The target is a DUF1257 domain-containing protein from Pseudanabaenaceae.

Target sequence: MSHFSTLRTKITDAEVLKSSLRDLGITVNTEADVRGYNSQRIRADIVATLEGDYDLGWSRNADGSFDLIADLWGVAKKHNQTELINSINQKYAVNKALTEVKRPGLSNANVKLVLQ

Starting binder sequence: MTLDEILAQPFDLELFILKDNSVEAAFIKQSNPGAQLLIDEEGRPTKRPAAKGKSKAGAFTPEERRLIKARQLILLQAIQQ

Predicted complex (target, then binder):
Amino acid sequence: MSHFSTLRTKITDAEVLKSSLRDLGITVNTEADVRGYNSQRIRADIVATLEGDYDLGWSRNADGSFDLIADLWGVAKKHNQTELINSINQKYAVNKALTEVKRPGLSNANVKLVLQ
Amino acid sequence: MTLDEILAQPFDLELFILKDNSVEAAFIKQSNPGAQLLIDEEGRPTKRPAAKGKSKAGAFTPEERRLIKARQLILLQAIQQ
Repeated sequence: MSHFSTLRTKITDAEVLKSSLRDLGITVNTEADVRGYNSQRIRADIVATLEGDYDLGWSRNADGSFDLIADLWGVAKKHNQTELINSINQKYAVNKALTEVKRPGLSNANVKLVLQ
Repeated sequence: MTLDEILAQPFDLELFILKDNSVEAAFIKQSNPGAQLLIDEEGRPTKRPAAKGKSKAGAFTPEERRLIKARQLILLQAIQQ
């Protein structure tokens, strides 16, 4: 068993995830290795390259959703991993909602975004 | 009135980003802002109360319900990609 955890997410849109990571100032690589404990590596579709020796990765499931793949204990050495993951998820939700309201069929809607 | 003509009419849309980062939408009738239809990110109606100061959505006409349903389907398609 590696030190990598796999966590289900509600993320389904790769382009929105990548742009959300970039909005947070996080370096993004695709089809890259996620760094883990003891120089372990695992492939992921999208990788957030973090300061330190540990990364976050996302890989798409057959149902179209992404799993988060990371050695979260390692990430926690230099980051508040809970706050970081929540910031990523919130930026994704905001960006996804804003992207969707630009679709045809909603163009005559007056849109207001409300953070709870 | 055709579906296209219904969809051309303006509606207000409020997108709520909840604490768990889920998304809900309120379709708000501009002619009666107290009339709201709330949907979750799956496109299903929710029973969340309207925003404070809003009356319940009691007077949607059949044509307004068709418009709201069409917008729910568009939103559902956009979320599900």

All structures, and the effects on binding inferred from them, are computed predictions rather than measurements.

## Variant 1: F16→P

The mutation F16→P, in the binder's first strand, underperforms the starting sequence in silico. Neither binder is placed reliably on the target, so contacts cannot explain the difference. Proline lacks a backbone NH and generally suits strands poorly, which may contribute. The starting sequence remains the parent sequence, the best design so far and the basis for the next mutation.

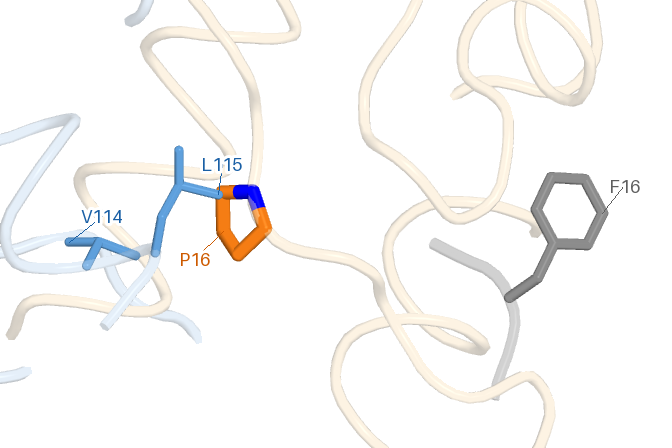
F16→P near target V114 and L115, with the old binder superposed on the new pose, the old side chain gray, the new one orange and target residues blue. Dashes in these pictures mark polar contacts in a single prediction; the text goes by what most predictions agree on, which may be fewer bonds.

## Variant 2: L18→Y

Further along the same strand, L18→Y also underperforms in silico. An aliphatic side chain gives way to a larger aromatic ring bearing a hydroxyl, but the binding mode is uncertain with either residue, and the cause is unresolved.

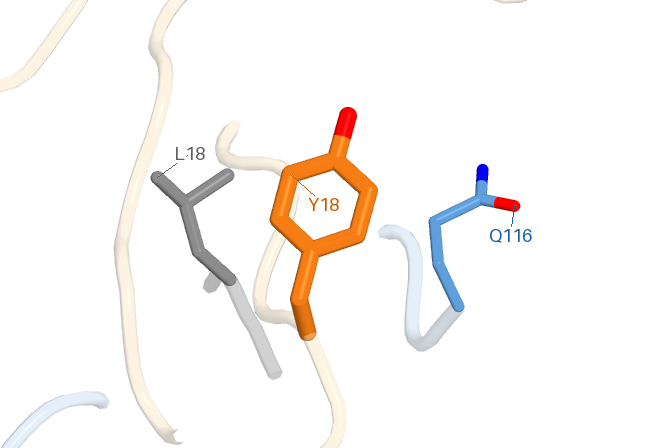
The binder mutation L18→Y beside target Q116.

## Variant 3: L18→A

With L18→A, the binder again underperforms the parent sequence in silico. Alanine removes most of the side chain's nonpolar surface, though there is no dependable pose in which to trace the effect. Leucine stays, having ranked above both a larger and a smaller replacement.

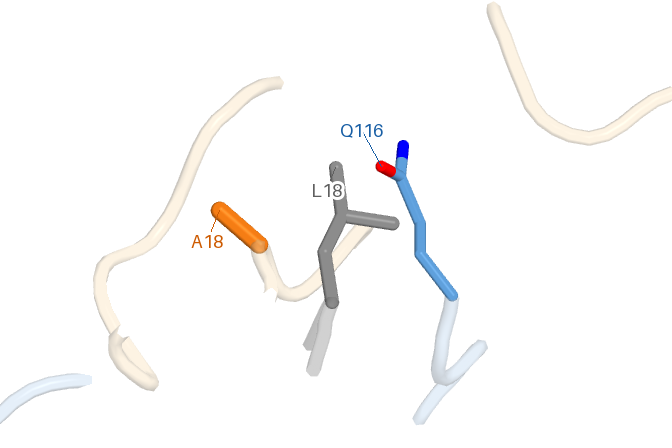
The binder mutation L18→A beside target Q116.

## Variant 4: I79→T

I79→T, in the binder's second helix, performs on a par with the parent sequence in silico. The isoleucine has no reliable placement against the target, and the smaller, more polar threonine makes no consistent contact. The mutation is not retained.

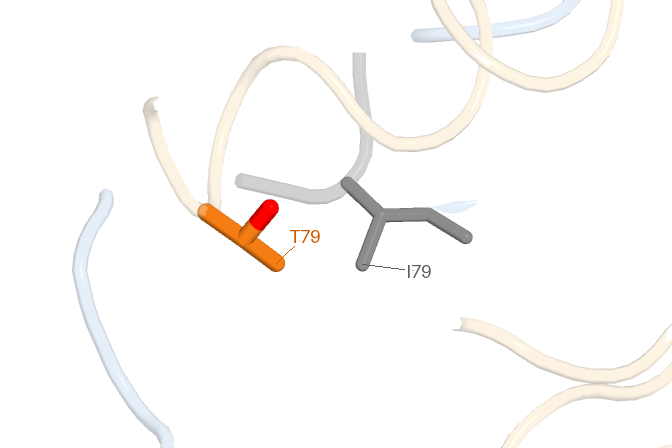
I79→T, with the old binder superposed on the new pose and no target residue near enough to draw.

## Variant 5: I74→D

Also in the second helix, I74→D outperforms the parent sequence by a wide margin in silico. The complex is poorly defined with isoleucine, and the aspartate has no persistent target partner, so direct contacts do not explain the gain. One possibility is that exchanging a hydrophobic side chain for a charged one favors a single orientation of the helix. D74 is carried forward in the new parent sequence.

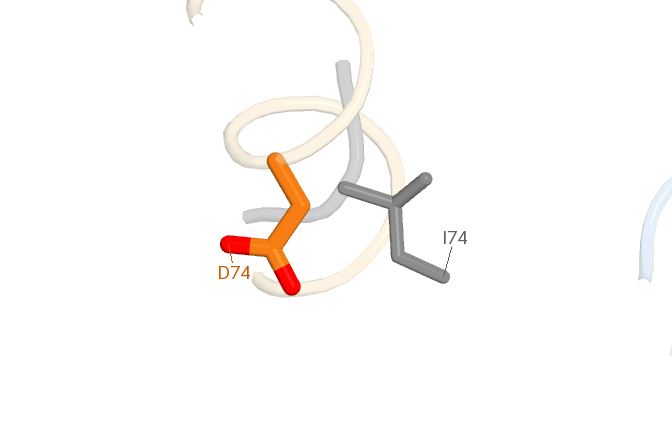
I74→D, with the old binder superposed on the new pose and no target residue within drawing range.

## Variant 6: I17→T

The first-strand mutation I17→T strongly underperforms the new parent sequence in silico. Binder I17 rests against target A93 and L115, while its backbone hydrogen-bonds to those of target V114 and Q116. With threonine, the binder has no well-defined position. Threonine preserves the β-branching that suits a strand, but is probably too small and polar for this hydrophobic site.

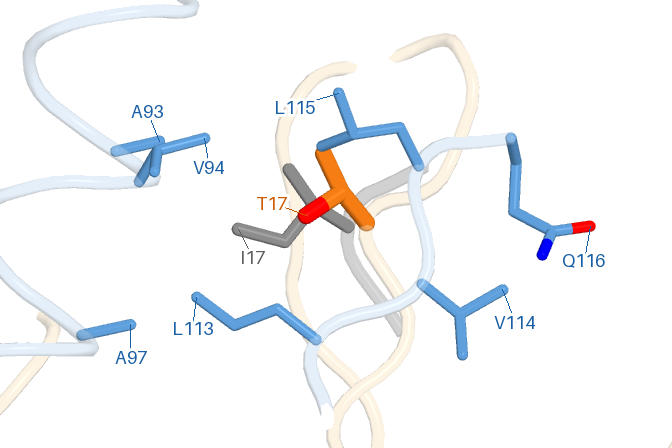
I17→T superposed on the parent pose, among target A93, V94, A97 and L113 to Q116.

## Variant 7: I17→M

I17→M likewise underperforms by a large margin in silico. Methionine keeps the backbone bonds to target V114 and Q116 and the packing with A93 and L115, and it also reaches V94. The contacts therefore do not account for the decline. Hydrophobicity alone seems insufficient, and a flexible, unbranched chain may fit less well than isoleucine.

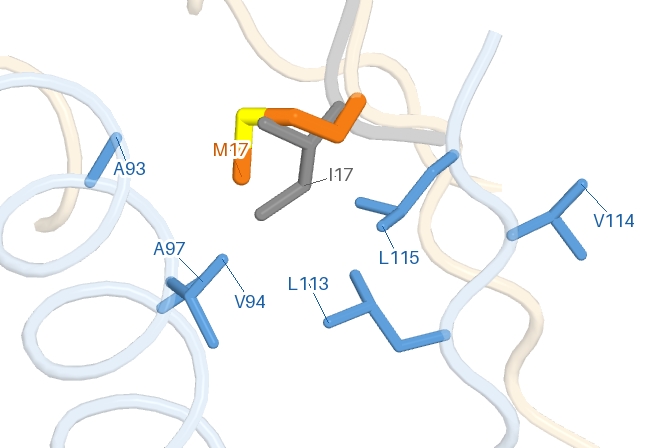
I17→M among target A93, V94, A97 and L113 to L115.

## Variant 8: F11→L

Earlier in the first strand, F11→L underperforms in silico. Binder F11 lies against target N108 and A109 and pairs with the backbone of N110, whereas leucine only grazes these residues. The hydrogen bond from binder R71 to the backbone of target P104 also disappears. The broad aromatic ring probably seats this end of the strand better than leucine can.

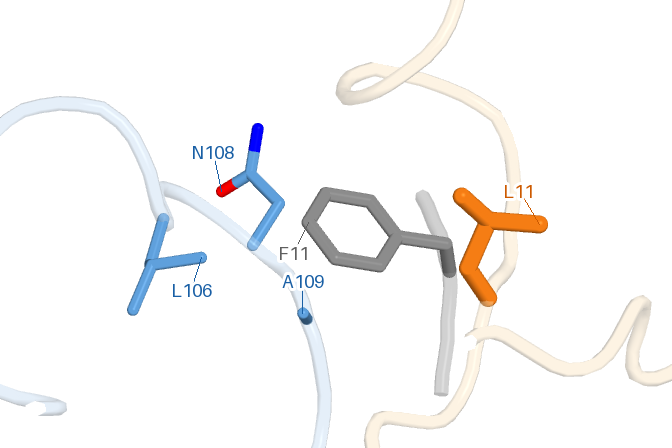
F11→L with target L106, N108 and A109.

## Variant 9: F16→R

The F16→R variant underperforms the parent sequence severely in silico. Binder F16 covers target V114, and with arginine the complex is no longer predicted with confidence. A flexible, charged side chain is likely a poor substitute for a ring lying over valine. Proline, tried earlier, also removes that ring.

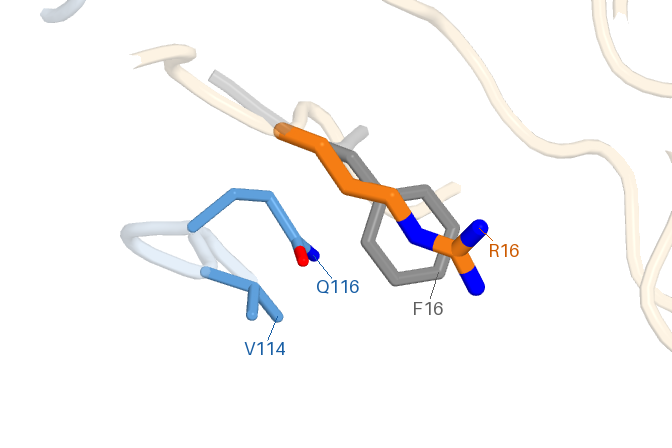
F16→R beside target V114 and Q116.

## Variant 10: I17→Q

In silico, I17→Q greatly underperforms the parent sequence. Isoleucine's packing with target A93 and L115 and its backbone pairing give way to an uncertain pose, plausibly because a polar amide is costly to bury there. Together, the threonine, methionine and glutamine variants suggest that the site needs both the nonpolar character and the branched shape of isoleucine.

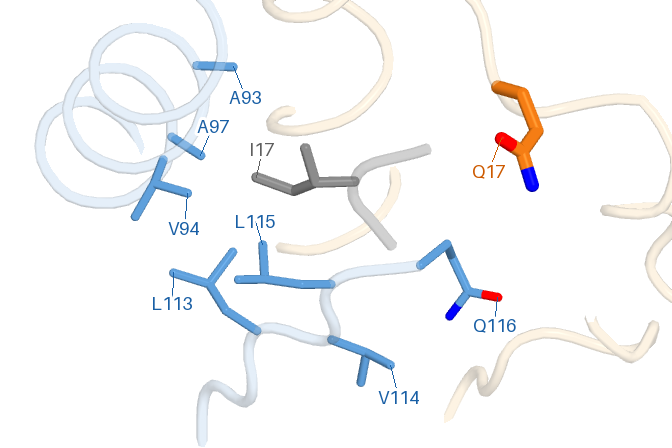
I17→Q superposed on the parent pose, among target A93, V94, A97 and L113 to Q116.

## Variant 11: K19→T

K19→T, in the loop after the binder's first strand, underperforms heavily in silico. Lysine leans against target Q116, while the threonine variant has no dependable placement. Because the original contact is one of packing, the loss may reflect threonine's shorter reach or its different backbone preferences in the loop.

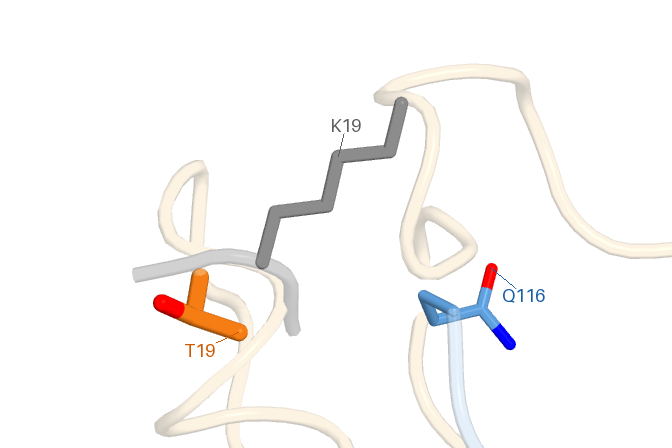
K19→T superposed on the parent pose, next to target Q116.

## Variant 12: I79→Y

Introducing I79→Y into the second helix makes the binder underperform sharply in silico. In this parent sequence, I79 sits against A97 and E100 of the target helix, and with tyrosine the docking becomes uncertain. The ring may be too bulky to fit between the helices. The smaller threonine makes little difference here, although that comparison involves a binder already lacking a clear pose.

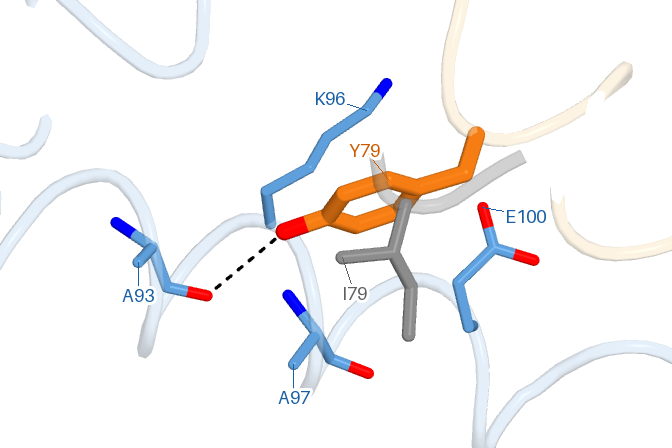
I79→Y with target A93, K96, A97 and E100.

## Variant 13: D12→Q

The first-strand mutation D12→Q roughly matches the parent sequence in silico. Aspartate hydrogen-bonds to target N110, which glutamine only brushes. Elsewhere, binder F11 gains a backbone bond with target N108, and binder R71 loses its bond to target P104. These changes may offset one another, and the negative charge appears dispensable. D12 is kept.

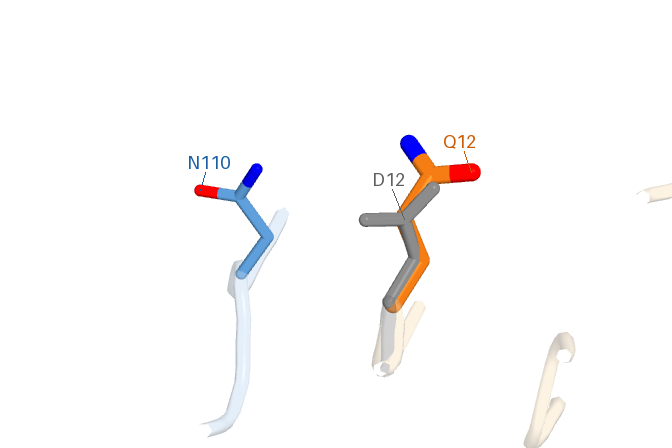
D12→Q next to target N110.

## Variant 14: N21→F

In the binder's second strand, N21→F underperforms by a wide margin in silico. Asparagine fits against N89 and A93 of the target helix, but phenylalanine leaves the binder without a reliable binding mode. A large, rigid ring probably cannot be accommodated so close to the helix.

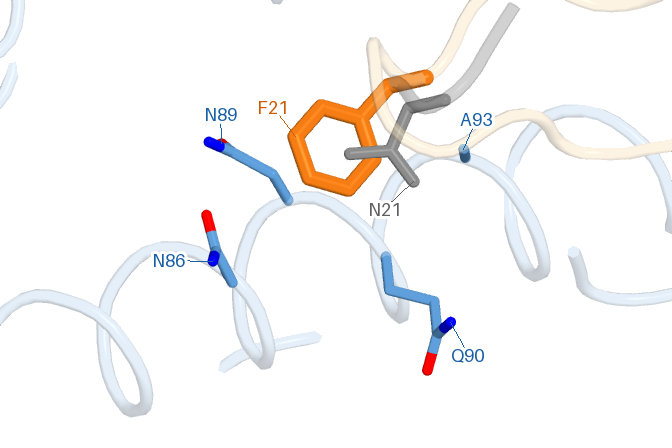
N21→F with target N86, N89, Q90 and A93.

## Variant 15: L13→Q

L13→Q, in the first strand, strongly underperforms in silico. Binder L13 pairs with the backbones of target N110 and K112 and lays its side chain against V111. Glutamine could in principle form the same backbone bonds, yet no clear pose emerges. This suggests that the pairing depends on nonpolar packing alongside it.

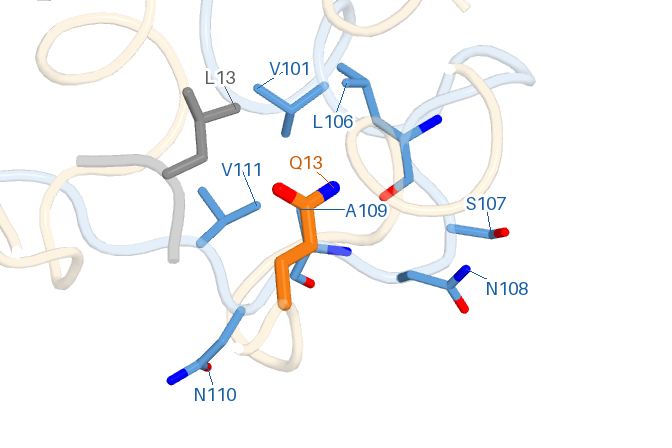
L13→Q superposed on the parent pose, near target V101 and L106 to V111.

## Variant 16: R71→F

The second-helix mutation R71→F outperforms the parent sequence in silico. Arginine's hydrogen bond to the backbone of target P104 is replaced by phenylalanine packing against target L106. Binder F11 also gains contact with L106 and a backbone bond with target N108, while binder L75 loses contact with L106. Aromatic rings around this loop leucine may serve better than a polar bond from a flexible side chain. F71 joins D74 in the parent sequence.

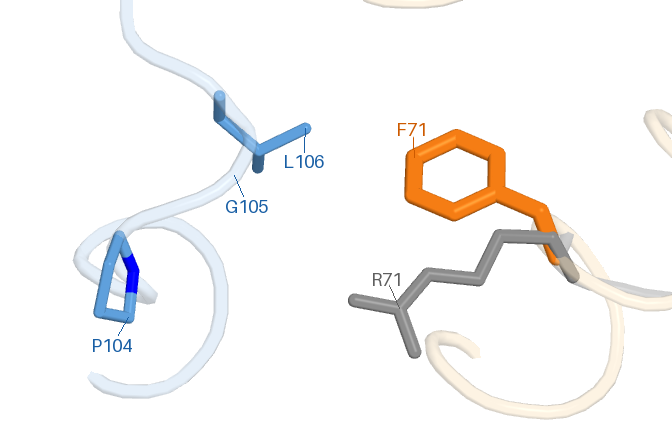
R71→F beside target P104, G105 and L106.

## Variant 17: L13→F

With L13→F, the binder is about level with the updated parent sequence in silico. The backbone bonds to target N110 and K112 persist, while side-chain packing shifts from V111 to L106. Binder L7 and F71 gain contact with target G105, and binder L15 with target V101, but binder F11 loses its packing and backbone bond with target N108. Set against the glutamine result, this suggests that hydrophobicity matters more here than exact shape. L13 is retained.

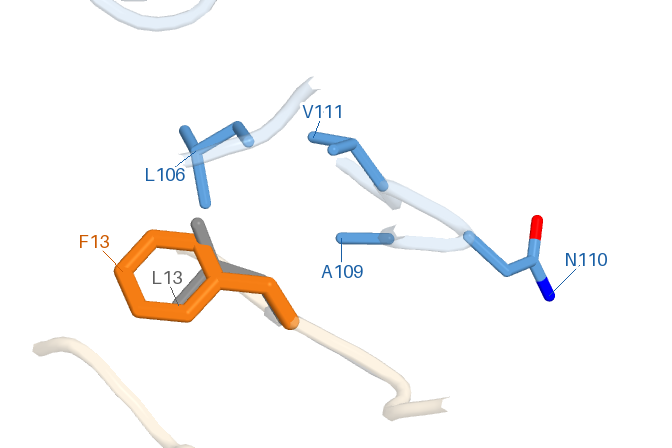
L13→F with target L106, A109, N110 and V111.

## Variant 18: N21→W

N21→W underperforms the parent sequence severely in silico. Asparagine here contacts target A93, whereas tryptophan lies against N86, N89 and Q90, and binder I17 loses its packing with target L113. As with phenylalanine, bulk is the likely problem: the ring finds partners of its own but may displace the neighboring strand.

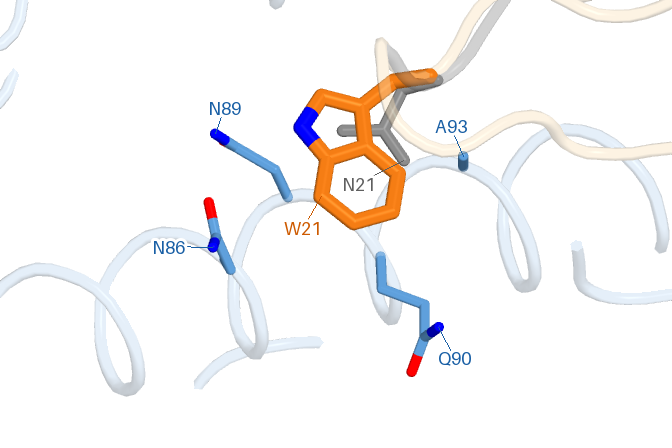
N21→W with target N86, N89, Q90 and A93.

## Variant 19: N21→G

At the same position, N21→G outperforms the parent sequence in silico. Glycine gives up asparagine's packing with target A93 and only skims that residue, N86, N89 and Q90. The backbone of binder I17 gains a hydrogen bond to target Q90, and binder L7 and L13 now meet target G105 and L106, respectively. Binder D12 loses its bond to target N110, and binder L75 its contact with target V101. Removing the side chain plausibly lets the binder settle closer to the target helix. G21 is carried forward.

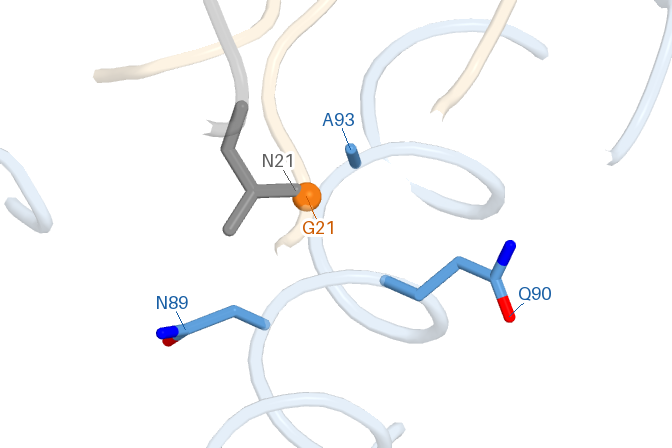
N21→G with target N89, Q90 and A93.

## What the target favors

The best design combines I74→D, R71→F and N21→G, and it far outperforms the starting sequence in silico.

Final binder sequence: MTLDEILAQPFDLELFILKDGSVEAAFIKQSNPGAQLLIDEEGRPTKRPAAKGKSKAGAFTPEERRLIKAFQLDLLQAIQQ

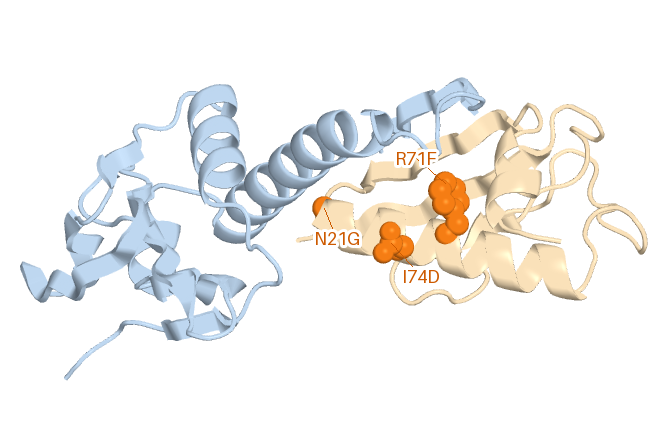
The whole final complex, with the target pale blue, the binder pale orange and side chains that differ from the start as orange spheres.

The final interface is predicted with confidence and centers on strand pairing, with binder F11, L13, L15 and I17 forming backbone hydrogen bonds along the target from N108 to Q116. In the binder's second helix, L75, A78 and I79 gather around target E100, and D74 now forms a salt bridge with target R103. At the edges, the backbones of binder L7 and A8 bond to target N108, and that of binder Q81 to target T12, D13 and Y92.

The predictions favor supporting this paired strand with nonpolar binder side chains: phenylalanine at 11 and 16, leucine or phenylalanine at 13, and isoleucine at 17. They also favor lysine at 19, glycine at 21 beside the target helix, an aromatic ring at 71 against target L106, aspartate at 74 and a compact residue such as isoleucine at 79. Binder position 12 accepts aspartate or glutamine. The predictions disfavor polar or charged replacements at 13, 16 and 17, proline at 16, methionine at 17, shorter side chains at 11 and 19, and bulky rings at 21 or 79.